# A minibinder for an RNA-processing protein from Thermoprotei

A proline stands at the start of a helix in our target, an RNA-processing protein from Thermoprotei, offering a small nonpolar ring between a loop and a run of greasy side chains. What should an 86-residue minibinder set against it? Every structure and outcome here is a computer prediction, and none is measured.

The target, possibly one domain of the protein: MQYRGLPVPVRPERLGVVIGRGGETKRAIEKAFNVKMLVDSNTSTVYLTPAEGGTPLGVMRAKQVVEAISLGFNPQDAMLLSDERYFFEVVDLGEVAKSRNDLRRIKARIIGEGGRAKRTIEQMSGTKIVVGDKVVGIIGEYENVEAARKAIEMLARGRTHATVYGFLRSVGRELKRKRLELWERRI

The starting binder: MSDNQQFLLFFANWLQAQLEKIIETSTKPRKRRAARRLLKKVDALFQRIDNLPKVARSKEDQKEMEAEYQAEAEAGLAELQRIERS

In silico complex, binder last:
Amino acid sequence: MQYRGLPVPVRPERLGVVIGRGGETKRAIEKAFNVKMLVDSNTSTVYLTPAEGGTPLGVMRAKQVVEAISLGFNPQDAMLLSDERYFFEVVDLGEVAKSRNDLRRIKARIIGEGGRAKRTIEQMSGTKIVVGDKVVGIIGEYENVEAARKAIEMLARGRTHATVYGFLRSVGRELKRKRLELWERRI
Amino acid sequence: MSDNQQFLLFFANWLQAQLEKIIETSTKPRKRRAARRLLKKVDALFQRIDNLPKVARSKEDQKEMEAEYQAEAEAGLAELQRIERS
């Protein structure tokens, strides 16, 4: 049986974004992670294998990029994952939503009027965020992603935006303080 | 099957394929023997990953087992790389 690689389903409307104009995004992914990407447009599925000298660890990261793009991240933001300091996390809103209408309400709270709540969370946490159908995707450095995840969970459970922004401000001060302490220990 | 289980099966299977290639094509008896020893470990790992749905007690337990198995697969990769250099 011929081996095609790790299958990664892609929303049909996002497959073109995964490939990119003239295949430029596909090639960028292949180069960044040392993988080969086979696109099956009939099933809207991407198959990933290690390229020559590559390993499954590169495939894992490439899969996350493809999944992020499928969720709605633009390729530039998804490609932040080529840097090992960056993480991709997905928050499942279905765990807290009581109904389809409740899910819509929760998503509207996370986005905010004119998208301002989402932008505020991104700015305060230092992350990139996409609100999908039943999930929220988050890309950023580890502690930043954890702060954003908690902020989103607080909003989903009904906490006020003021409380959530206060939380994010507090976390931001703590992270800055810790970096200054580490920096000061250097000579 | 979870996304993590699917990836781990892929990882273990890829290790199997690389080791089988070494066993079939290497002219060095020690290299083939090292590859056979690692292959036995990777085969056992594959079976444990495949059985995850049957043995995991919760979602949290499954995530912990998946992390343990990934660490095992990464150790197998490191040993494969040492064998390739031998």

The proline is the target's P56. Binder helix 1 lies across it, while helix 3 meets the target's neighbouring T55 and L57. Each variant is made from, and compared with, the best design so far, which we call the incumbent.

## Helix 1 and the proline

The binder's D3 sits near the target's like-charged E67, W14 rests on the target's P50, T55 and P56, and Q81 grazes that same T55. Do D3->R, W14->F and Q81->L weaken or strengthen predicted binding?

They weaken it greatly, and the variant cannot be placed reliably. Phenylalanine may cover too little of the proline-rich surface, though any of the mutations could be responsible.

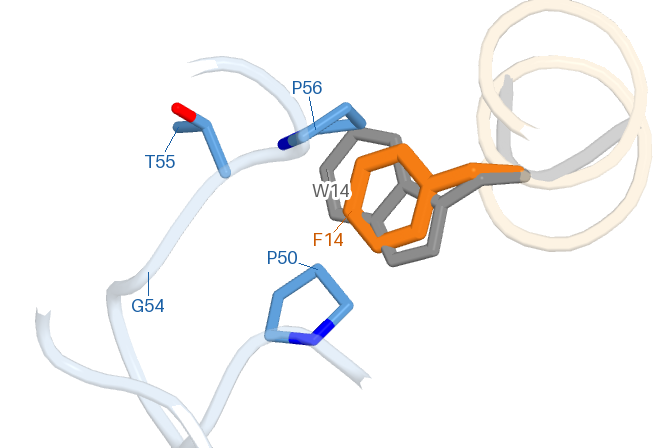
W14->F, overlaid on the earlier pose, with the old side chain gray, the new one orange and the target's P50, T55 and P56 blue. In every panel, a dashed line is a polar contact in that particular model; the text counts only contacts that most of the models share.

The binder's F7 touches the target's P56 and M60, while F10 spreads over the target's Y3, G5, L6, P56 and V59. Is the binder improved by F7->Y and F10->M?

It appears not; predicted binding worsens sharply. Y7 keeps the old contacts, adds the target's L6 and V59, and hydrogen-bonds to the P56 backbone, but M10 reaches only the target's Y3. A flexible methionine is probably a poor replacement for a broad ring.

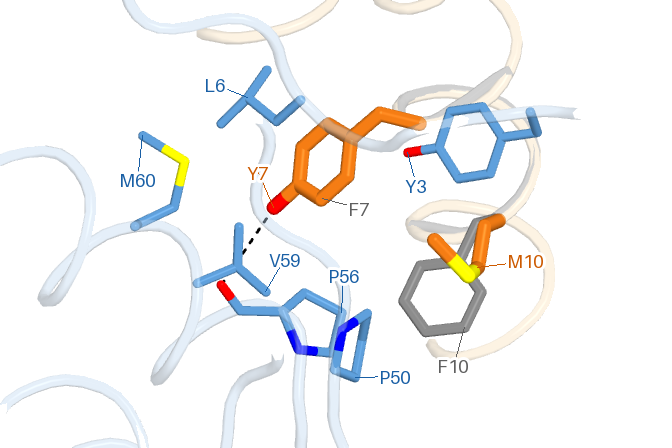
F7->Y and F10->M by the target's Y3, L6, P56, V59 and M60, with the old binder overlaid on the new pose.

Besides F7 on the target's P56 and M60, the binder has E74 on the target's L57, and L77 on both T55 and L57. Are F7->S, E74->Q and L77->K a help, a hindrance or neither?

A severe hindrance, the prediction says, leaving no trustworthy pose. Trading two greasy side chains for polar ones plausibly leaves the nonpolar patch uncovered.

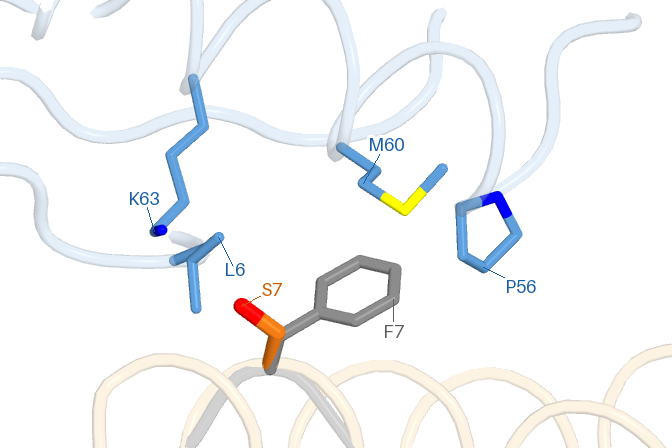
F7->S, overlaid on the earlier pose, beside the target's L6, P56, M60 and K63.

## Around the rim of the patch

The binder's N4 has no lasting contact, N13 brushes the target's Y3, and E74 lies against the target's L57. In what direction, if any, would N4->M, N13->S and E74->K move predicted binding?

Upward, and this variant becomes the incumbent. M4 reaches the target's M60, and K74 still meets L57, presumably through its hydrocarbon stem. S13 makes no steady contact, and F10 loses the target's Y3. Added nonpolar contact may explain the gain, but no mutation is tested alone.

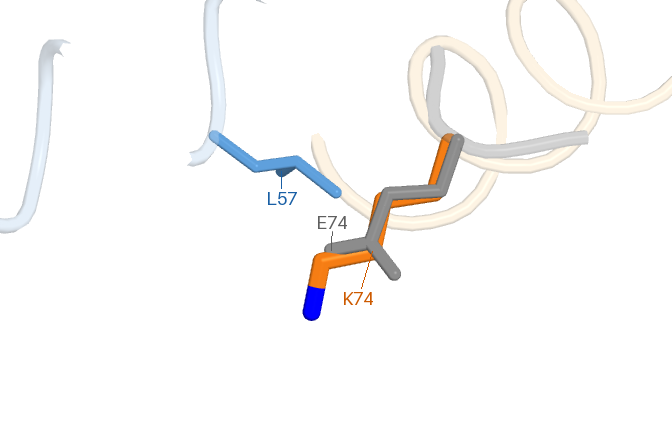
E74->K beside the target's L57.

The binder's F7 still covers the target's P56 and M60, whereas Q18 has no regular partner. What do F7->Q and Q18->E do to predicted affinity?

They lower it steeply, and no dependable pose emerges. Losing the ring is a tempting explanation, but the new negative charge could also matter.

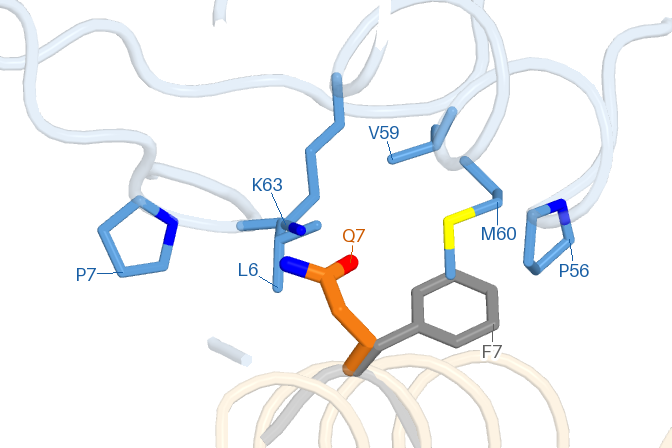
F7->Q, overlaid on the earlier pose, near the target's L6, P56, M60 and K63.

Along helix 1, Q6 meets the target's L6 and P7, F11 its P56 and L57, and W14 its P50, T55 and P56. What is the expected outcome of Q6->I, F11->W and W14->V?

Probably much diminished binding, with the binder's placement uncertain. All the new side chains are hydrophobic, so shape may be the trouble: more bulk at 11, far less at 14.

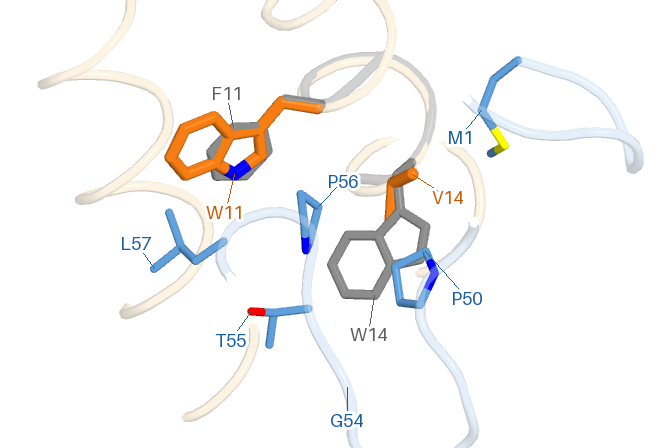
F11->W and W14->V, overlaid on the earlier pose, by the target's P50, T55, P56 and L57.

## Across the binder's helices

Neither F46 in binder helix 2 nor Q70 in helix 3 holds any steady contact with the target. Do F46->Y and Q70->F weaken or strengthen predicted binding?

They strengthen it, and both pass into the new incumbent. F70 settles onto the target's L57 and M60, while M4 gives up M60 and Y46 stays out of the interface. The ring on these nonpolar side chains is the likelier cause, although an indirect effect of Y46 remains possible.

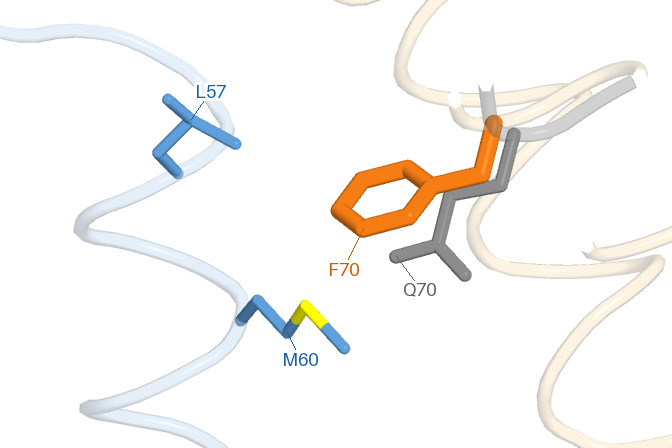
Q70->F beside the target's L57 and M60.

The binder's W14 spans the target's P50, T55 and P56, and L77 lies on the target's T55 and L57. Is the binder improved by W14->L and L77->I?

It appears not; predicted binding falls a long way, and the pose becomes doubtful. Leucine lacks tryptophan's flat face, and isoleucine branches nearer the backbone than leucine, so either could spoil the fit.

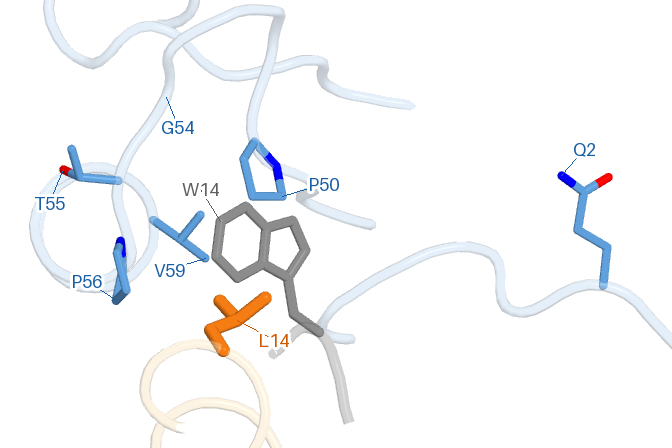
W14->L beside the target's P50, T55, P56 and V59.

The target's L57 is shared by the binder's F11, which also touches P56, and L77, which also touches T55. What is your verdict on F11->K and L77->T: help, hindrance or neither?

A major hindrance in the prediction, with no convincing placement. A charge and a short polar side chain are probably poor company for a leucine.

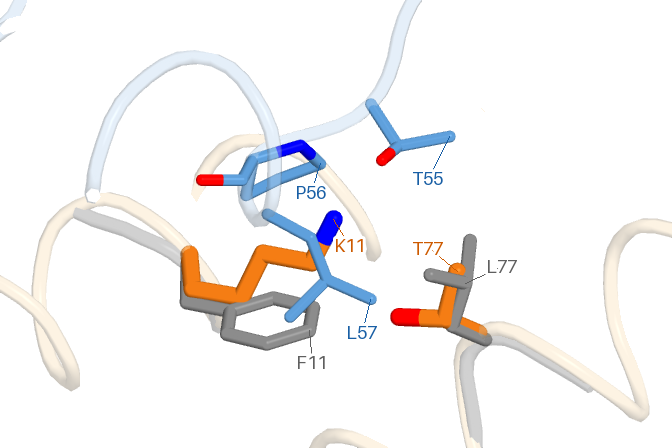
F11->K and L77->T, overlaid on the earlier pose, by the target's T55, P56 and L57.

## The side toward M60 and K63

The binder's Q6 leans on the target's L6 and P7, and F7 on its P56 and M60. Which way, if at all, would Q6->L and F7->R move predicted binding?

Far downward. The binder's new leucine keeps the same partners, while R7 leaves the target's P56 and lies along its L6, M60 and K63. Binder S13 also loses a contact that it makes in the incumbent, with the target's Q2. Arginine beside the positive K63 may be unfavorable, though the leucine cannot be cleared.

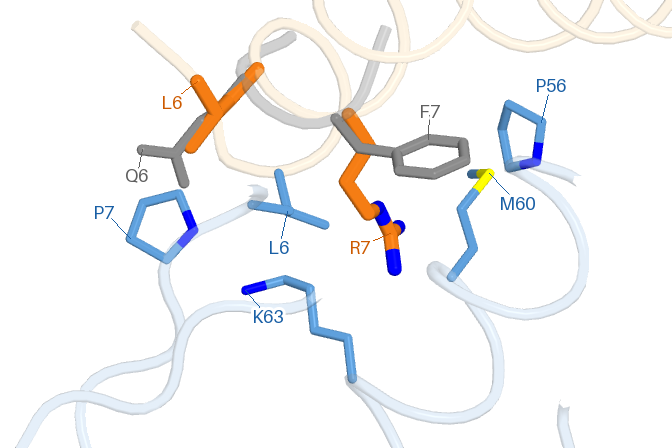
Q6->L and F7->R near the target's L6, P7, P56, M60 and K63.

The binder's F7 sits on the target's P56 and M60, while E24 and R82 lie outside the interface. What do F7->Q, E24->K and R82->A do to predicted affinity?

They leave it about unchanged, so the incumbent stays. Q7 touches the target's L6, M60 and K63, M4 regains M60, and S13 loses Q2; K24 and A82 find no partner. Like arginine, glutamine leaves the proline, but it brings no charge. Why did F7->Q fare so badly before? Its companion mutations differ, and F70 may now compensate, but the contacts do not settle it.

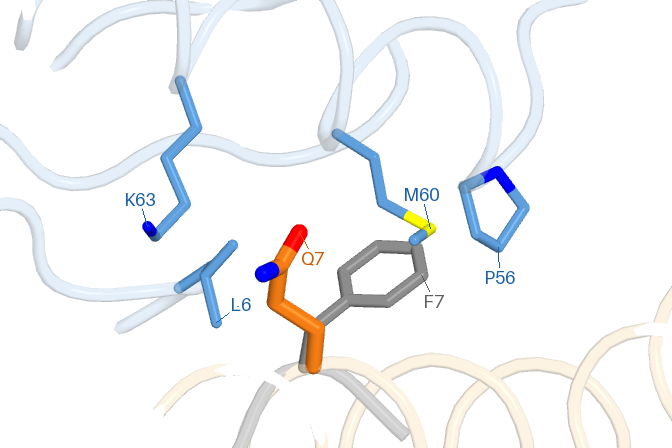
F7->Q beside the target's L6, P56, M60 and K63.

In the incumbent, D3 forms a salt bridge with the target's K63 while still near E67, and F11 covers the target's P56 and L57. What should we expect from D3->S and F11->H?

Probably far weaker binding. S3 has a hydrogen bond to K63 in place of the salt bridge, H11 keeps P56 but drops L57, and W14 slips off the target's T55. The lost charge pair and the smaller, more polar ring could both contribute.

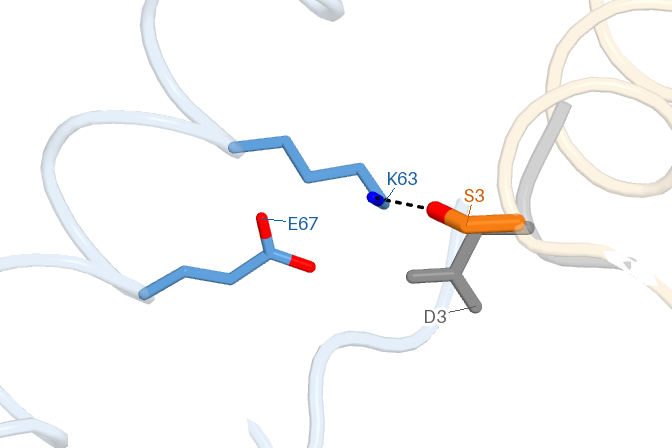
D3->S beside the target's K63 and E67.

## The prolines and L57

The binder's W14 bridges the target's P50, T55 and P56, and K74 flanks the target's L57. Do W14->F and K74->W weaken or strengthen predicted binding?

They weaken it heavily, and the pose is unreliable. W14->F has now fared poorly in different company, suggesting that a single ring is too small, although W74 might also crowd its neighbours.

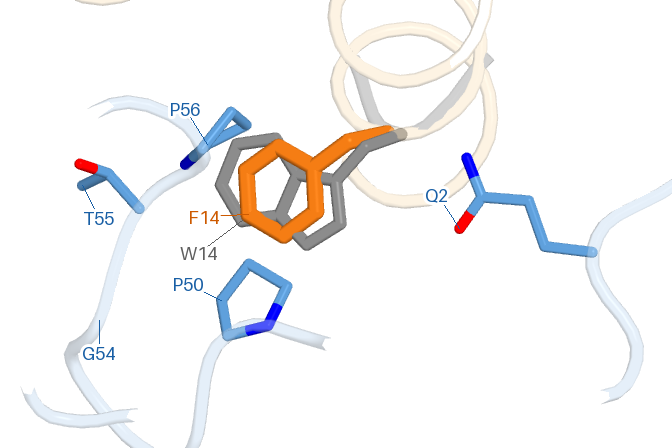
W14->F, overlaid on the earlier pose, near the target's P50, T55 and P56.

The binder's F10 now touches the target's Q2, G5, L6, P50 and V59, a helical turn from W14 on P50, T55 and P56. Is the binder improved by F10->I and W14->E?

It appears not; predicted binding is much worse, with no settled pose. Removing both rings and bringing a carboxylate up to the prolines probably undoes much of the packing.

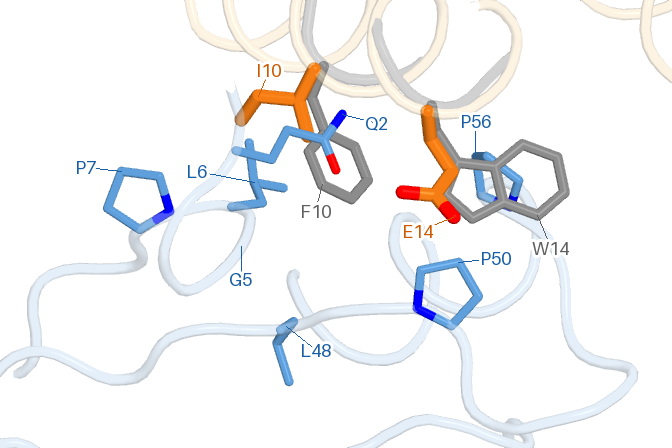
F10->I and W14->E, overlaid on the earlier pose, by the target's G5, L6, P50 and P56.

Recall that the binder's D3 pairs with the target's K63, and F11 lies on the target's P56 and L57. Are D3->T and F11->V a help, a hindrance or neither?

A large predicted hindrance. T3 only skims K63, and V11, like histidine, holds P56 without reaching L57. Binder L77 gains the target's P56, but Q6, F10 and S13 lose the target's L6, P50 and Q2, respectively. Again we cannot separate the salt bridge from the ring.

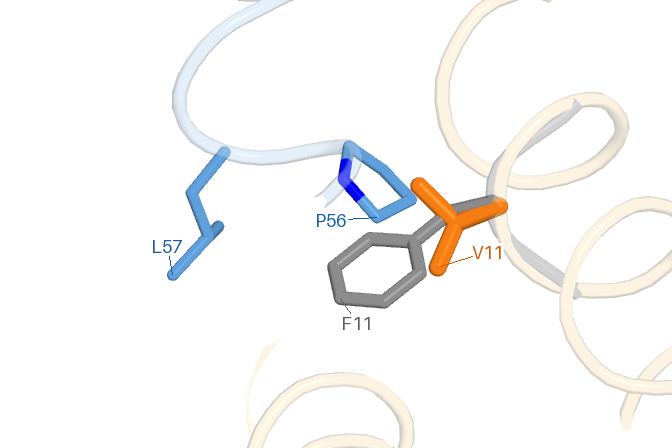
F11->V beside the target's P56 and L57.

The binder's F7 meets the target's P56 and M60, K74 its L57, and L77 its T55 and L57. Where would F7->Y, K74->R and L77->F move predicted binding?

Steeply downward. Y7 keeps its partners and again hydrogen-bonds to the P56 backbone, and R74 keeps L57, but F77 touches only T55. Elsewhere, M4 and F10 gain the target's M60 and P56, while S13 and W14 lose its Q2 and T55. The bulkier F77 may disturb its neighbours, and tyrosine's hydrogen bond rescues neither variant that has it.

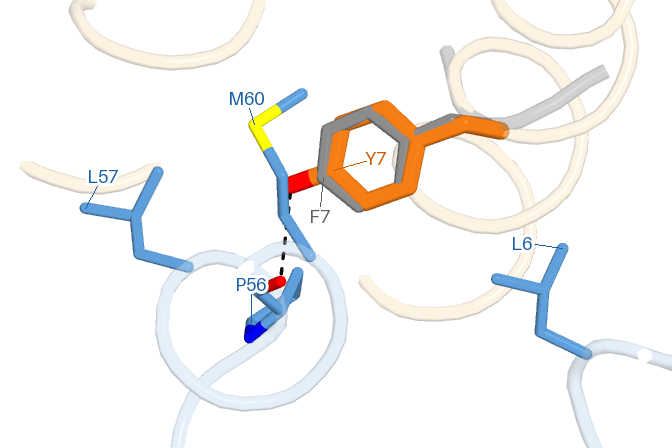
F7->Y beside the target's L6, P56, L57 and M60.

## What the target wants

The best design carries N4->M, N13->S, F46->Y, Q70->F and E74->K. It has a confidently modelled interface and is predicted to bind far better than the start.

Its sequence: MSDMQQFLLFFASWLQAQLEKIIETSTKPRKRRAARRLLKKVDALYQRIDNLPKVARSKEDQKEMEAEYFAEAKAGLAELQRIERS

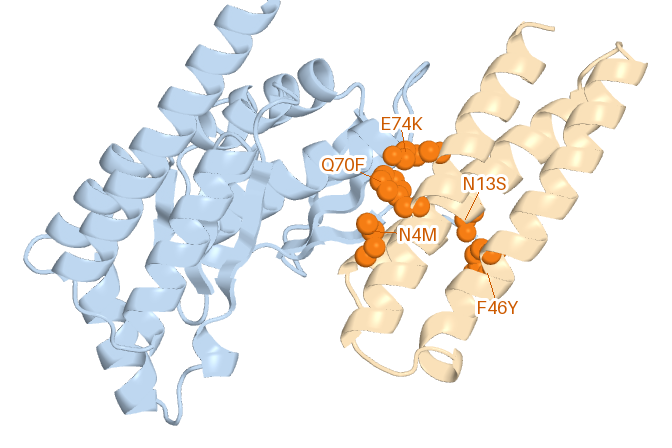
The final complex, with the target pale blue, the binder pale orange and the side chains that differ from the start as orange spheres.

The predictions favor broad aromatic cover from binder helix 1: W14 over the target's P50, T55 and P56, F11 across P56 and L57, and F10 against L6, P50 and V59. From helix 3 they favor F70 on the target's L57 and M60, with L77 and the long stem of K74 also meeting L57. At the edge, they favor keeping the binder's Q6 by the target's L6 and P7, and an acidic residue at 3 to pair with the target's K63.

Binder position 7 is best left as phenylalanine, although glutamine is tolerated in one setting. The predictions discourage smaller or charged replacements at 10, 11 and 14, extra bulk at 11, and replacing L77, even with another hydrophobic residue. Because the mutations always come in groups, each of these preferences remains an inference.